The binder, a helical miniprotein, covered a surface of a bacterial DUF1836 domain-containing protein formed by short helical stretches and their connecting loops, where nonpolar side chains lay among charged ones.

Target sequence: MNAGIKNDTIPGTILKKKAMGDVNGMVFLDKIFFITDGIMLSQIREIAGIDSSTLQNWIKRGWVSNPTNKRYTKDQLARILIINMLRKNTQLERIDYLLRYINGNPDSREDDIIPESLLYEYITCIIDKIAESSGAETGIEVVSMKKHIDSCIQDYHEPFSGASKRLKKALEIIVLSYYSSLITTYTEELFGKL

Starting binder sequence: DDEVDDYRRSIRRLRKKLQRYFDRRDRDEETRRDIRKIVKRYNKLFDKVEREYKYYKDRGDDSPASKSIAKFYKELRIELYILYVLFGIEDDN

Predicted complex (target, then binder):
């Protein structure tokens, strides 16, 4: 059961962890951008496995900021991946609320408590530590998850009082929602084999 | 060492060519064909590096040259995978 629920892709993507050399989320983002400073919508489709109409709808609704000259930045990709990893089990309005709780308006960076690329790095760090500590005998434990959150965000420098507390709350929700999505995916696979 | 430096220079030239195509806004059939040719050259160089990596590994060679080629091999493997993804190229055998 745990082996069937294990995630073998980079969170929010259709890319295999093994093909990427088991890199952390920031290194993964850096590798995607190794040849360019901005990627196009068609390339986001190949990374995330979402269709163009879906991404264009997210931009229209204000959940993702507009590209510049049809190019998406590392932070924009990170935000898209976070939405994509959560949307299977979480309505987009709730995901938007959560991301606004962290960073407010996606078109403005003034009130941001964390760049989305760093947020994505922390998310993947926590997921990796949970996978390492779970082993074959245990599942997700909330107390252990909170310890992993604290460990992964040690280098976080809050821009104002209360930012770190807000980030920790958001990370708990994000990580739990991600694992809920993995369970749902596995359940769907079981149904498909009937 | 000198061999890995030669490989790195060759890869750097191929990256530069791909960067020019990546920065173009239009992707006509001629452009896609050219990109596939450049990626194919990238892959041929990777195959060469992979053969050297396996040669040292099979002999248990722990020399600095062996370690340098192993690191470069791992870097190229990931880069080639990303290029296939970013340019929509299926792995071609």
């Amino acid at each position: 059961m745990n082996a069937g629920i294990k995630n073998d892709t980079i969170p929010g993507t259709i890319l295999k962890k093994k093909a990427m050399g088991d890199v952390n989320g920031m290194v993964f983002l850096d590798k995607i951008f190794f040849i360019t400073d901005g990627i196009m919508l068609s390339q986001i489709r190949e990374i995330a496995g979402i269709d163009s109409s879906t991404l264009q709808n997210w931009i229209k609704r204000g959940w993702v900021s507009n590209p510049t000259n049809k190019r998406y930045t590392k932070d924009q990709l990170a935000r898209i991946l976070i939405i994509n990893m959560l949307r299977k089990n979480t309505q987009l309005e709730r995901i938007d609320y959560l991301l606004r709780y962290i960073n407010g308006n996606p078109d403005s960076r003034e009130d941001d408590i964390i760049p989305e690329s760093l947020l994505y790095e922390y998310i993947t760090c926590i997921i990796d530590k949970i996978a390492e500590s779970s082993g074959a005998e245990t599942g997700i434990e909330v107390v252990s998850m909170k310890k992993h959150i604290d460990s992964c965000i040690q280098d976080y420098h809050e821009p104002f009082s209360g930012a770190s507390k807000r980030l920790k709350k958001a990370l708990e929700i994000i990580v739990l929602s991600y694992y809920s999505s993995l369970i749902t995916t596995y359940t769907e696979e079981l149904f498909g084999k009937l | 060492d000198d061999e890995v430096d030669d490989y790195r220079r060759s890869i750097r030239r191929l990256r530069k060519k791909l960067q020019r195509y990546f920065d173009r806004r239009d992707r006509d059939e001629e452009t896609r064909r050219d990109i596939r040719k450049i990626v194919k050259r990238y892959n041929k160089l990777f195959d060469k590096v992979e053969r050297e990596y396996k040669y040292y590994k099979d002999r248990g060679d722990d020399s600095p040259a062996s370690k340098s080629i192993a690191k470069f091999y791992k870097e190229l493997r990931i880069e080639l995978y990303i290029l296939y993804v970013l340019f929509g190229i299926e792995d071609d055998n």

All structures, and all reported gains, losses and neutral effects, were computational estimates rather than measurements. Each variant was compared with the parent sequence, the best design up to that point. Residues belong to the binder unless labelled as the target's.

## Variant 1

For I82K/L83P, predicted binding deteriorated sharply, and no reliable pose emerged. In helix 3, I82 had packed against target M20, K31, I32 and F34, and L83 against target F34. A charge in this largely nonpolar site and a proline within the helix were both plausible causes.

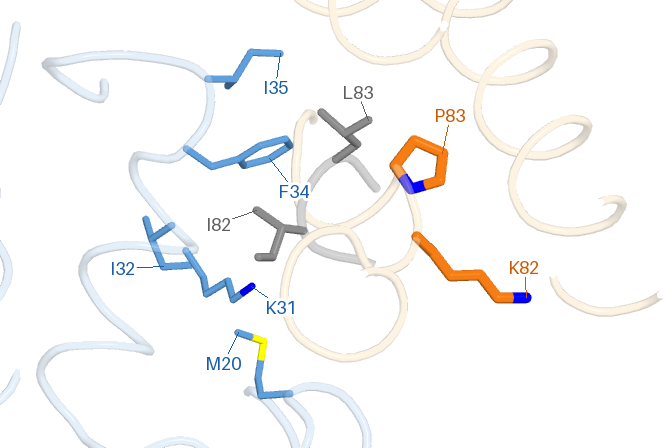
I82K/L83P overlaid on the parent pose near target M20, K31, I32 and F34, with old side chains gray, new ones orange and target residues blue. Each close-up shows one of several predicted models, with close polar atoms joined by dashes; the text follows the consensus of the predictions, so the two can differ.

## Variant 2

Following R12K/Y81P, the modelled complex was about equally stable, and the parent was retained. Position 12 made no lasting contact with either side chain. Y81, in helix 3, had packed against target L15, A19 and M20 and hydrogen-bonded to the backbone of target K16; proline kept only the M20 contact. New interactions, including a salt bridge from R77 to target D22, may have compensated.

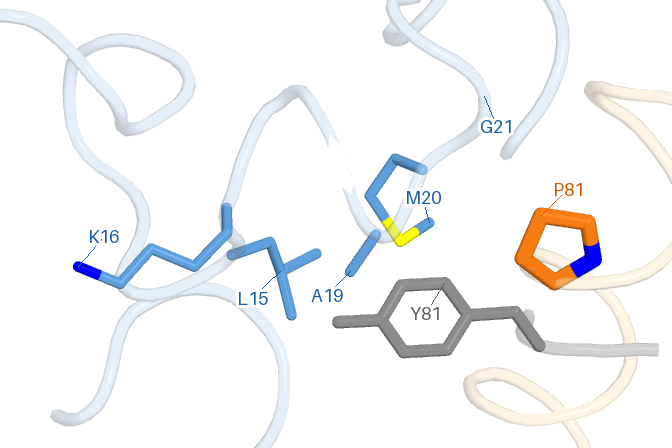
Y81P beside target L15, K16, A19 and M20.

## Variant 3

In simulations, L18A/L86A bound far less favorably than the parent and had no dependable pose. L18, in helix 1, had only grazed target I35, whereas L86, in helix 3, had packed against target Q43 and made a backbone hydrogen bond to it. Shortening both leucines may have weakened the interface or the binder's own core.

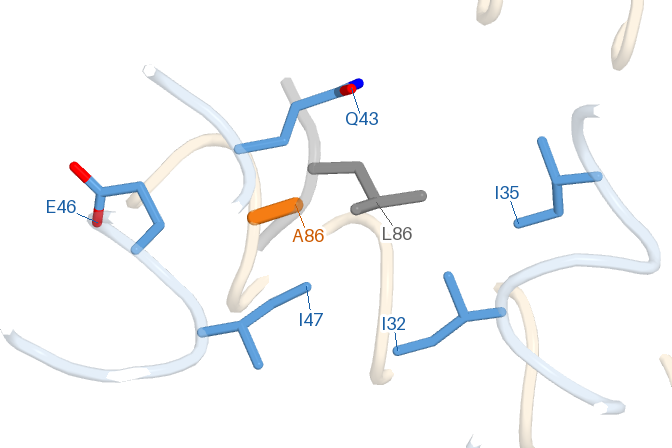
L86A near target I32, I35 and Q43.

## Variant 4

The predicted consequence of F22M/I82L was much worse binding. F22, in helix 1, had contacted target T36, I39, Q43 and R71; methionine retained only T36. L82 exchanged target F34 for I35, and L83 also lost target F34. The site may have required the branched shape of isoleucine, although neither mutation was tested alone.

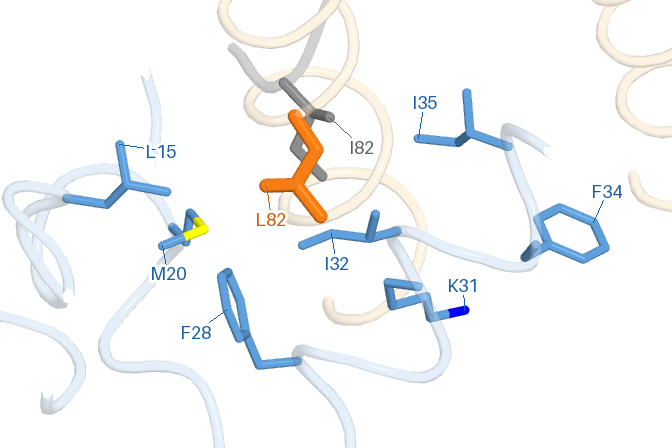
I82L among target M20, K31, I32, F34 and I35.

## Variant 5

With F22V/Y81N, the binder was predicted to grip the target about as well as the parent, which was kept. V22 touched only target T36. N81 retained target M20 and hydrogen-bonded to the backbone of target A19. Neither aromatic ring appeared essential. Because valine lost the same contacts as methionine, suspicion in variant 4 shifted toward I82L.

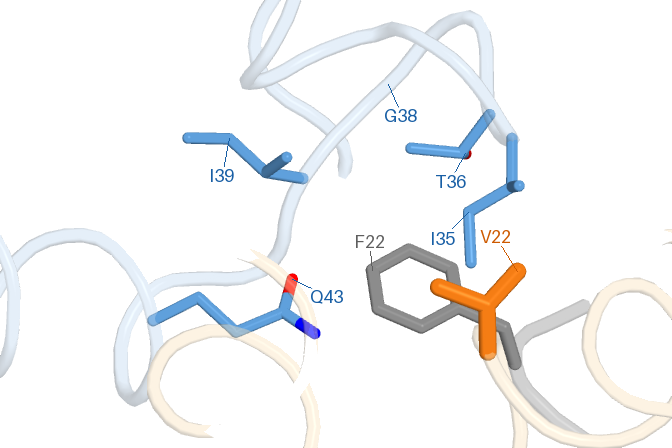
F22V near target T36, I39 and Q43.

## Variant 6

Predicted affinity improved with Q19K/F22S, which became the parent sequence. In helix 1, K19 preserved the packing of glutamine against target I35 and added a salt bridge to target D37. S22 gave up the packing of phenylalanine but kept its backbone hydrogen bond to target R71. The new charge pair may have helped, though the smaller side chain at 22 could also have contributed.

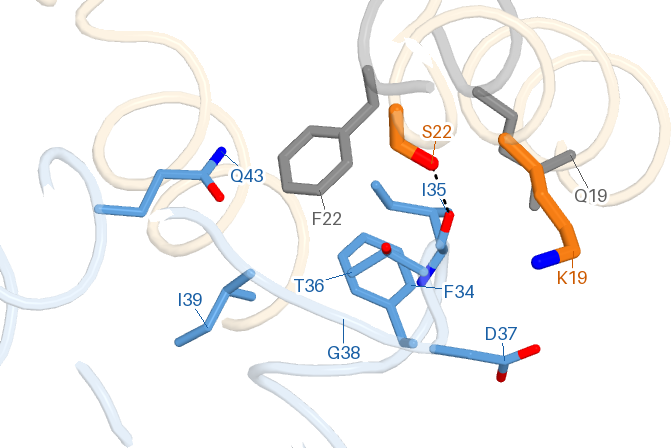
Q19K/F22S near target I35, T36, D37 and Q43.

## Variant 7

For E79D/L86F, computed binding fell steeply. D79, in helix 3, retained the salt bridge to target K31 and the packing against target F34. F86 kept target I35 and Q43 and reached target I32, I39 and I47, but its backbone hydrogen bond disappeared, and I82 lost target I32. The larger ring may have displaced the helix despite touching more residues.

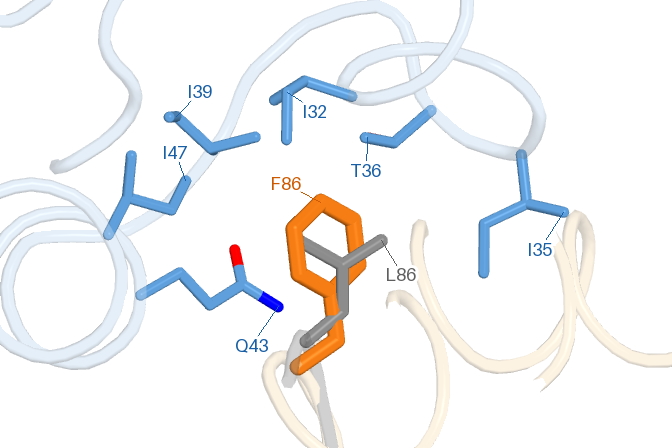
L86F among target I32, I35, I39, Q43 and I47.

## Variant 8

Following K19W/R25W, the complex was predicted to be more stable, and this variant became the parent. W19 gave up the salt bridge but packed across target I35, T36 and D37 and hydrogen-bonded to the backbone of target F34. In the loop after helix 1, R25 had lain near the like charges of target K70 and R71; W25 instead packed against target M40. Both relief of repulsion and added nonpolar contact could explain the gain.

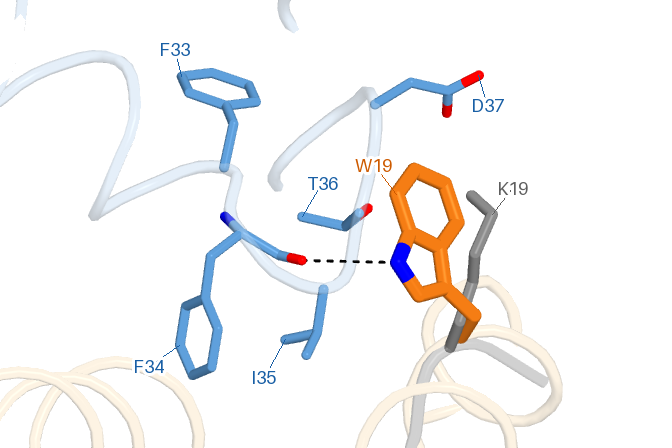
K19W beside target F34, I35, T36 and D37.

## Variant 9

In simulations, W19K/G88K bound about as favorably as the parent and was not adopted. K19 touched only target I35, without re-forming its salt bridge. In the loop after helix 3, where glycine had made no stable contact, K88 packed against target E46 but approached the positive target R45. Unless K88 masked a loss, W19 was dispensable, pointing toward W25 for the preceding gain.

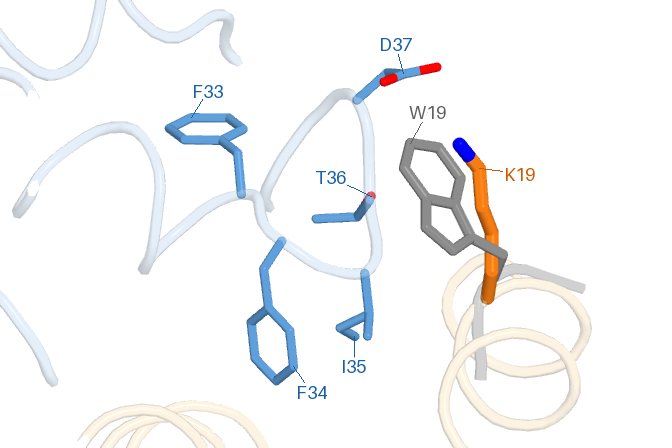
W19K beside target F34, I35, T36 and D37.

## Variant 10

W25D/G88K had the predicted effect of greatly worsening binding. D25 still touched target M40, and K88, again near target R45, formed a salt bridge with target E46. However, I82 and L83 both lost target F34, and L18 lost target I35. Since G88K had been tolerated in variant 9, the likelier cause was the small, charged aspartate, a poor partner for methionine.

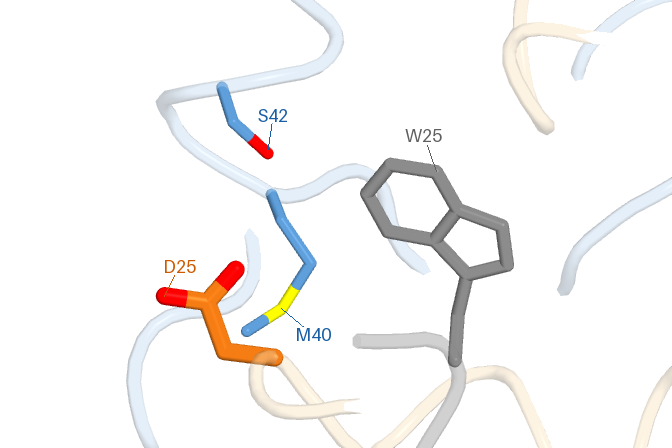
W25D near target M40 and S42, with the parent overlaid on the new pose.

## Variant 11

With W19K/W25E, the modelled grip on the target was worse. K19 again contacted only target I35, while E25 merely brushed target M40, K70 and R71. Opposite charge near these basic residues apparently did not replace tryptophan packing, and comparison with variant 9 again implicated position 25.

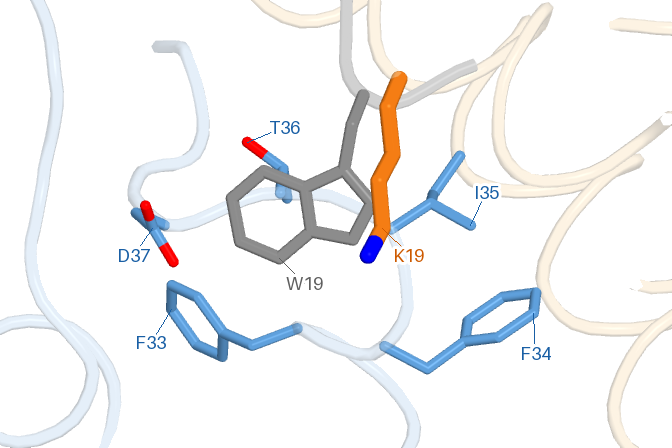
W19K near target F34, I35, T36 and D37.

## Variant 12

Predicted affinity was severely compromised by W25M/E79W, and no pose could be assigned with confidence. The mutations removed the ring that had rested on target M40 and the carboxylate that had paired with target K31. Either loss, or crowding of target F34 by W79, could have been responsible.

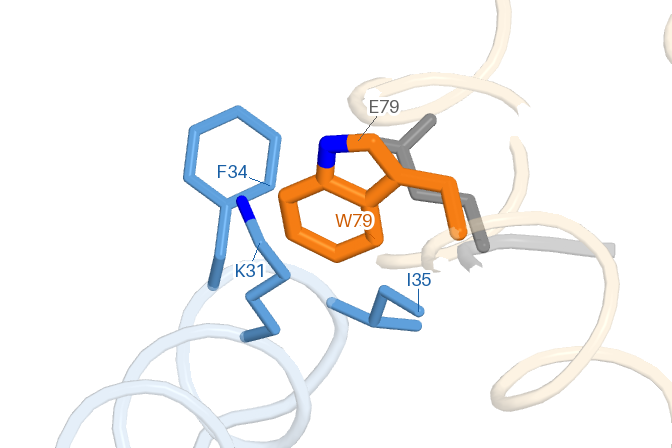
E79W near target K31, F34 and I35.

## Variant 13

For D6R/R20K, predicted binding held steady, and the parent was retained. Neither helix 1 position made a persistent target contact before or after mutation, consistent with their tolerance of these changes.

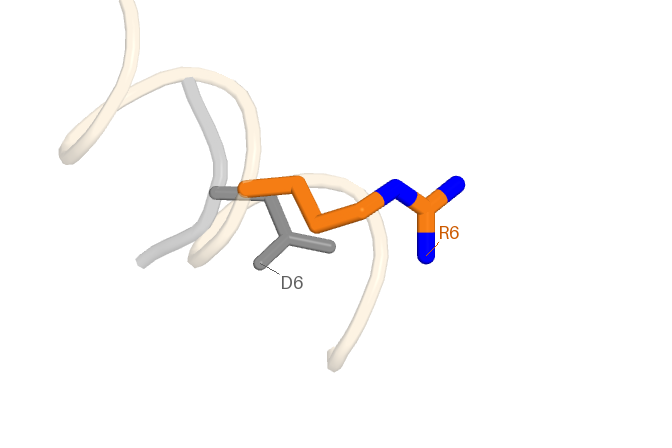
D6R, with no target residue close enough to be shown.

## Variant 14

Following W25S/E79S, the modelled complex was far less stable and lacked a reliable pose. Serine could supply neither the broad surface of W25 against target M40 nor the charge of E79 opposite target K31. As in variant 12, the two effects could not be separated.

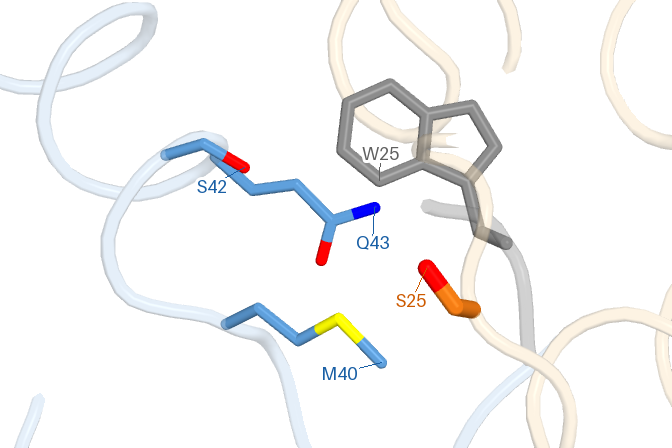
W25S overlaid on the parent pose near target M40, S42 and Q43.

## Variant 15

In simulations, Y42V/E75M bound much less favorably than the parent. Valine in helix 2 lost the marginal contact of Y42 with target F34. In helix 3, M75 only grazed target K31, with which glutamate had formed a salt bridge. I82 also lost target F34, and L18 and W19 lost target I35. The missing charge pair or altered packing within the binder may have shifted the interface.

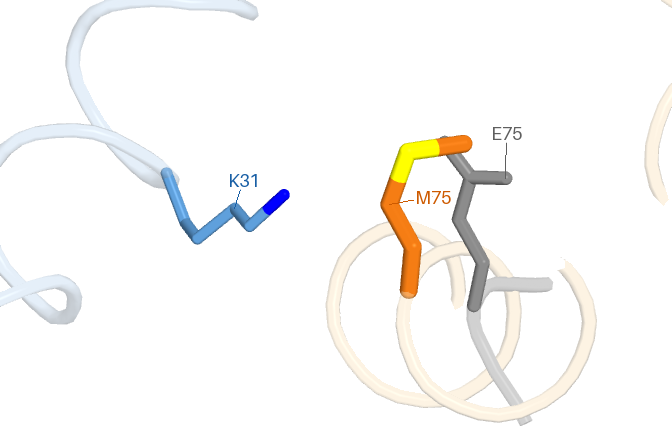
E75M beside target K31.

## Final design and target preferences

The best design was variant 8, which carried Q19W/F22S/R25W relative to the start. Its predicted binding was far better than that of the starting binder, and its interface was modelled with confidence.

Final binder sequence: DDEVDDYRRSIRRLRKKLWRYSDRWDRDEETRRDIRKIVKRYNKLFDKVEREYKYYKDRGDDSPASKSIAKFYKELRIELYILYVLFGIEDDN

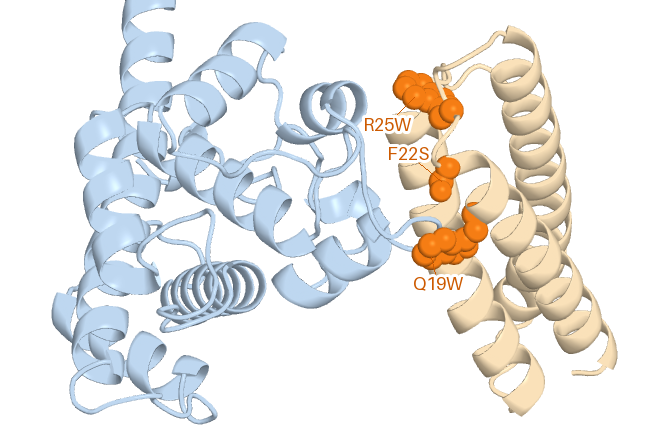
The final complex, with the target pale blue, the binder pale orange and side chains that differ from the start as orange spheres.

The predictions favored a nonpolar face on helix 3, with I78, I82 and L83 covering target M20, K31, I32 and F34, and leucine at 86 against target Q43. They also favored acidic residues at 75 and 79 opposite target K31, tryptophan at 25 against target M40, and tryptophan or lysine at 19 beside target I35. Position 22 accepted small side chains, and position 81 did not require a ring.

Changes to avoid, according to the predictions, included acidic residues at 25, loss of either carboxylate facing target K31, replacement of I82, and shrinking or enlarging L86. Because mutations were always tested in pairs, these assignments to single positions remained inferences.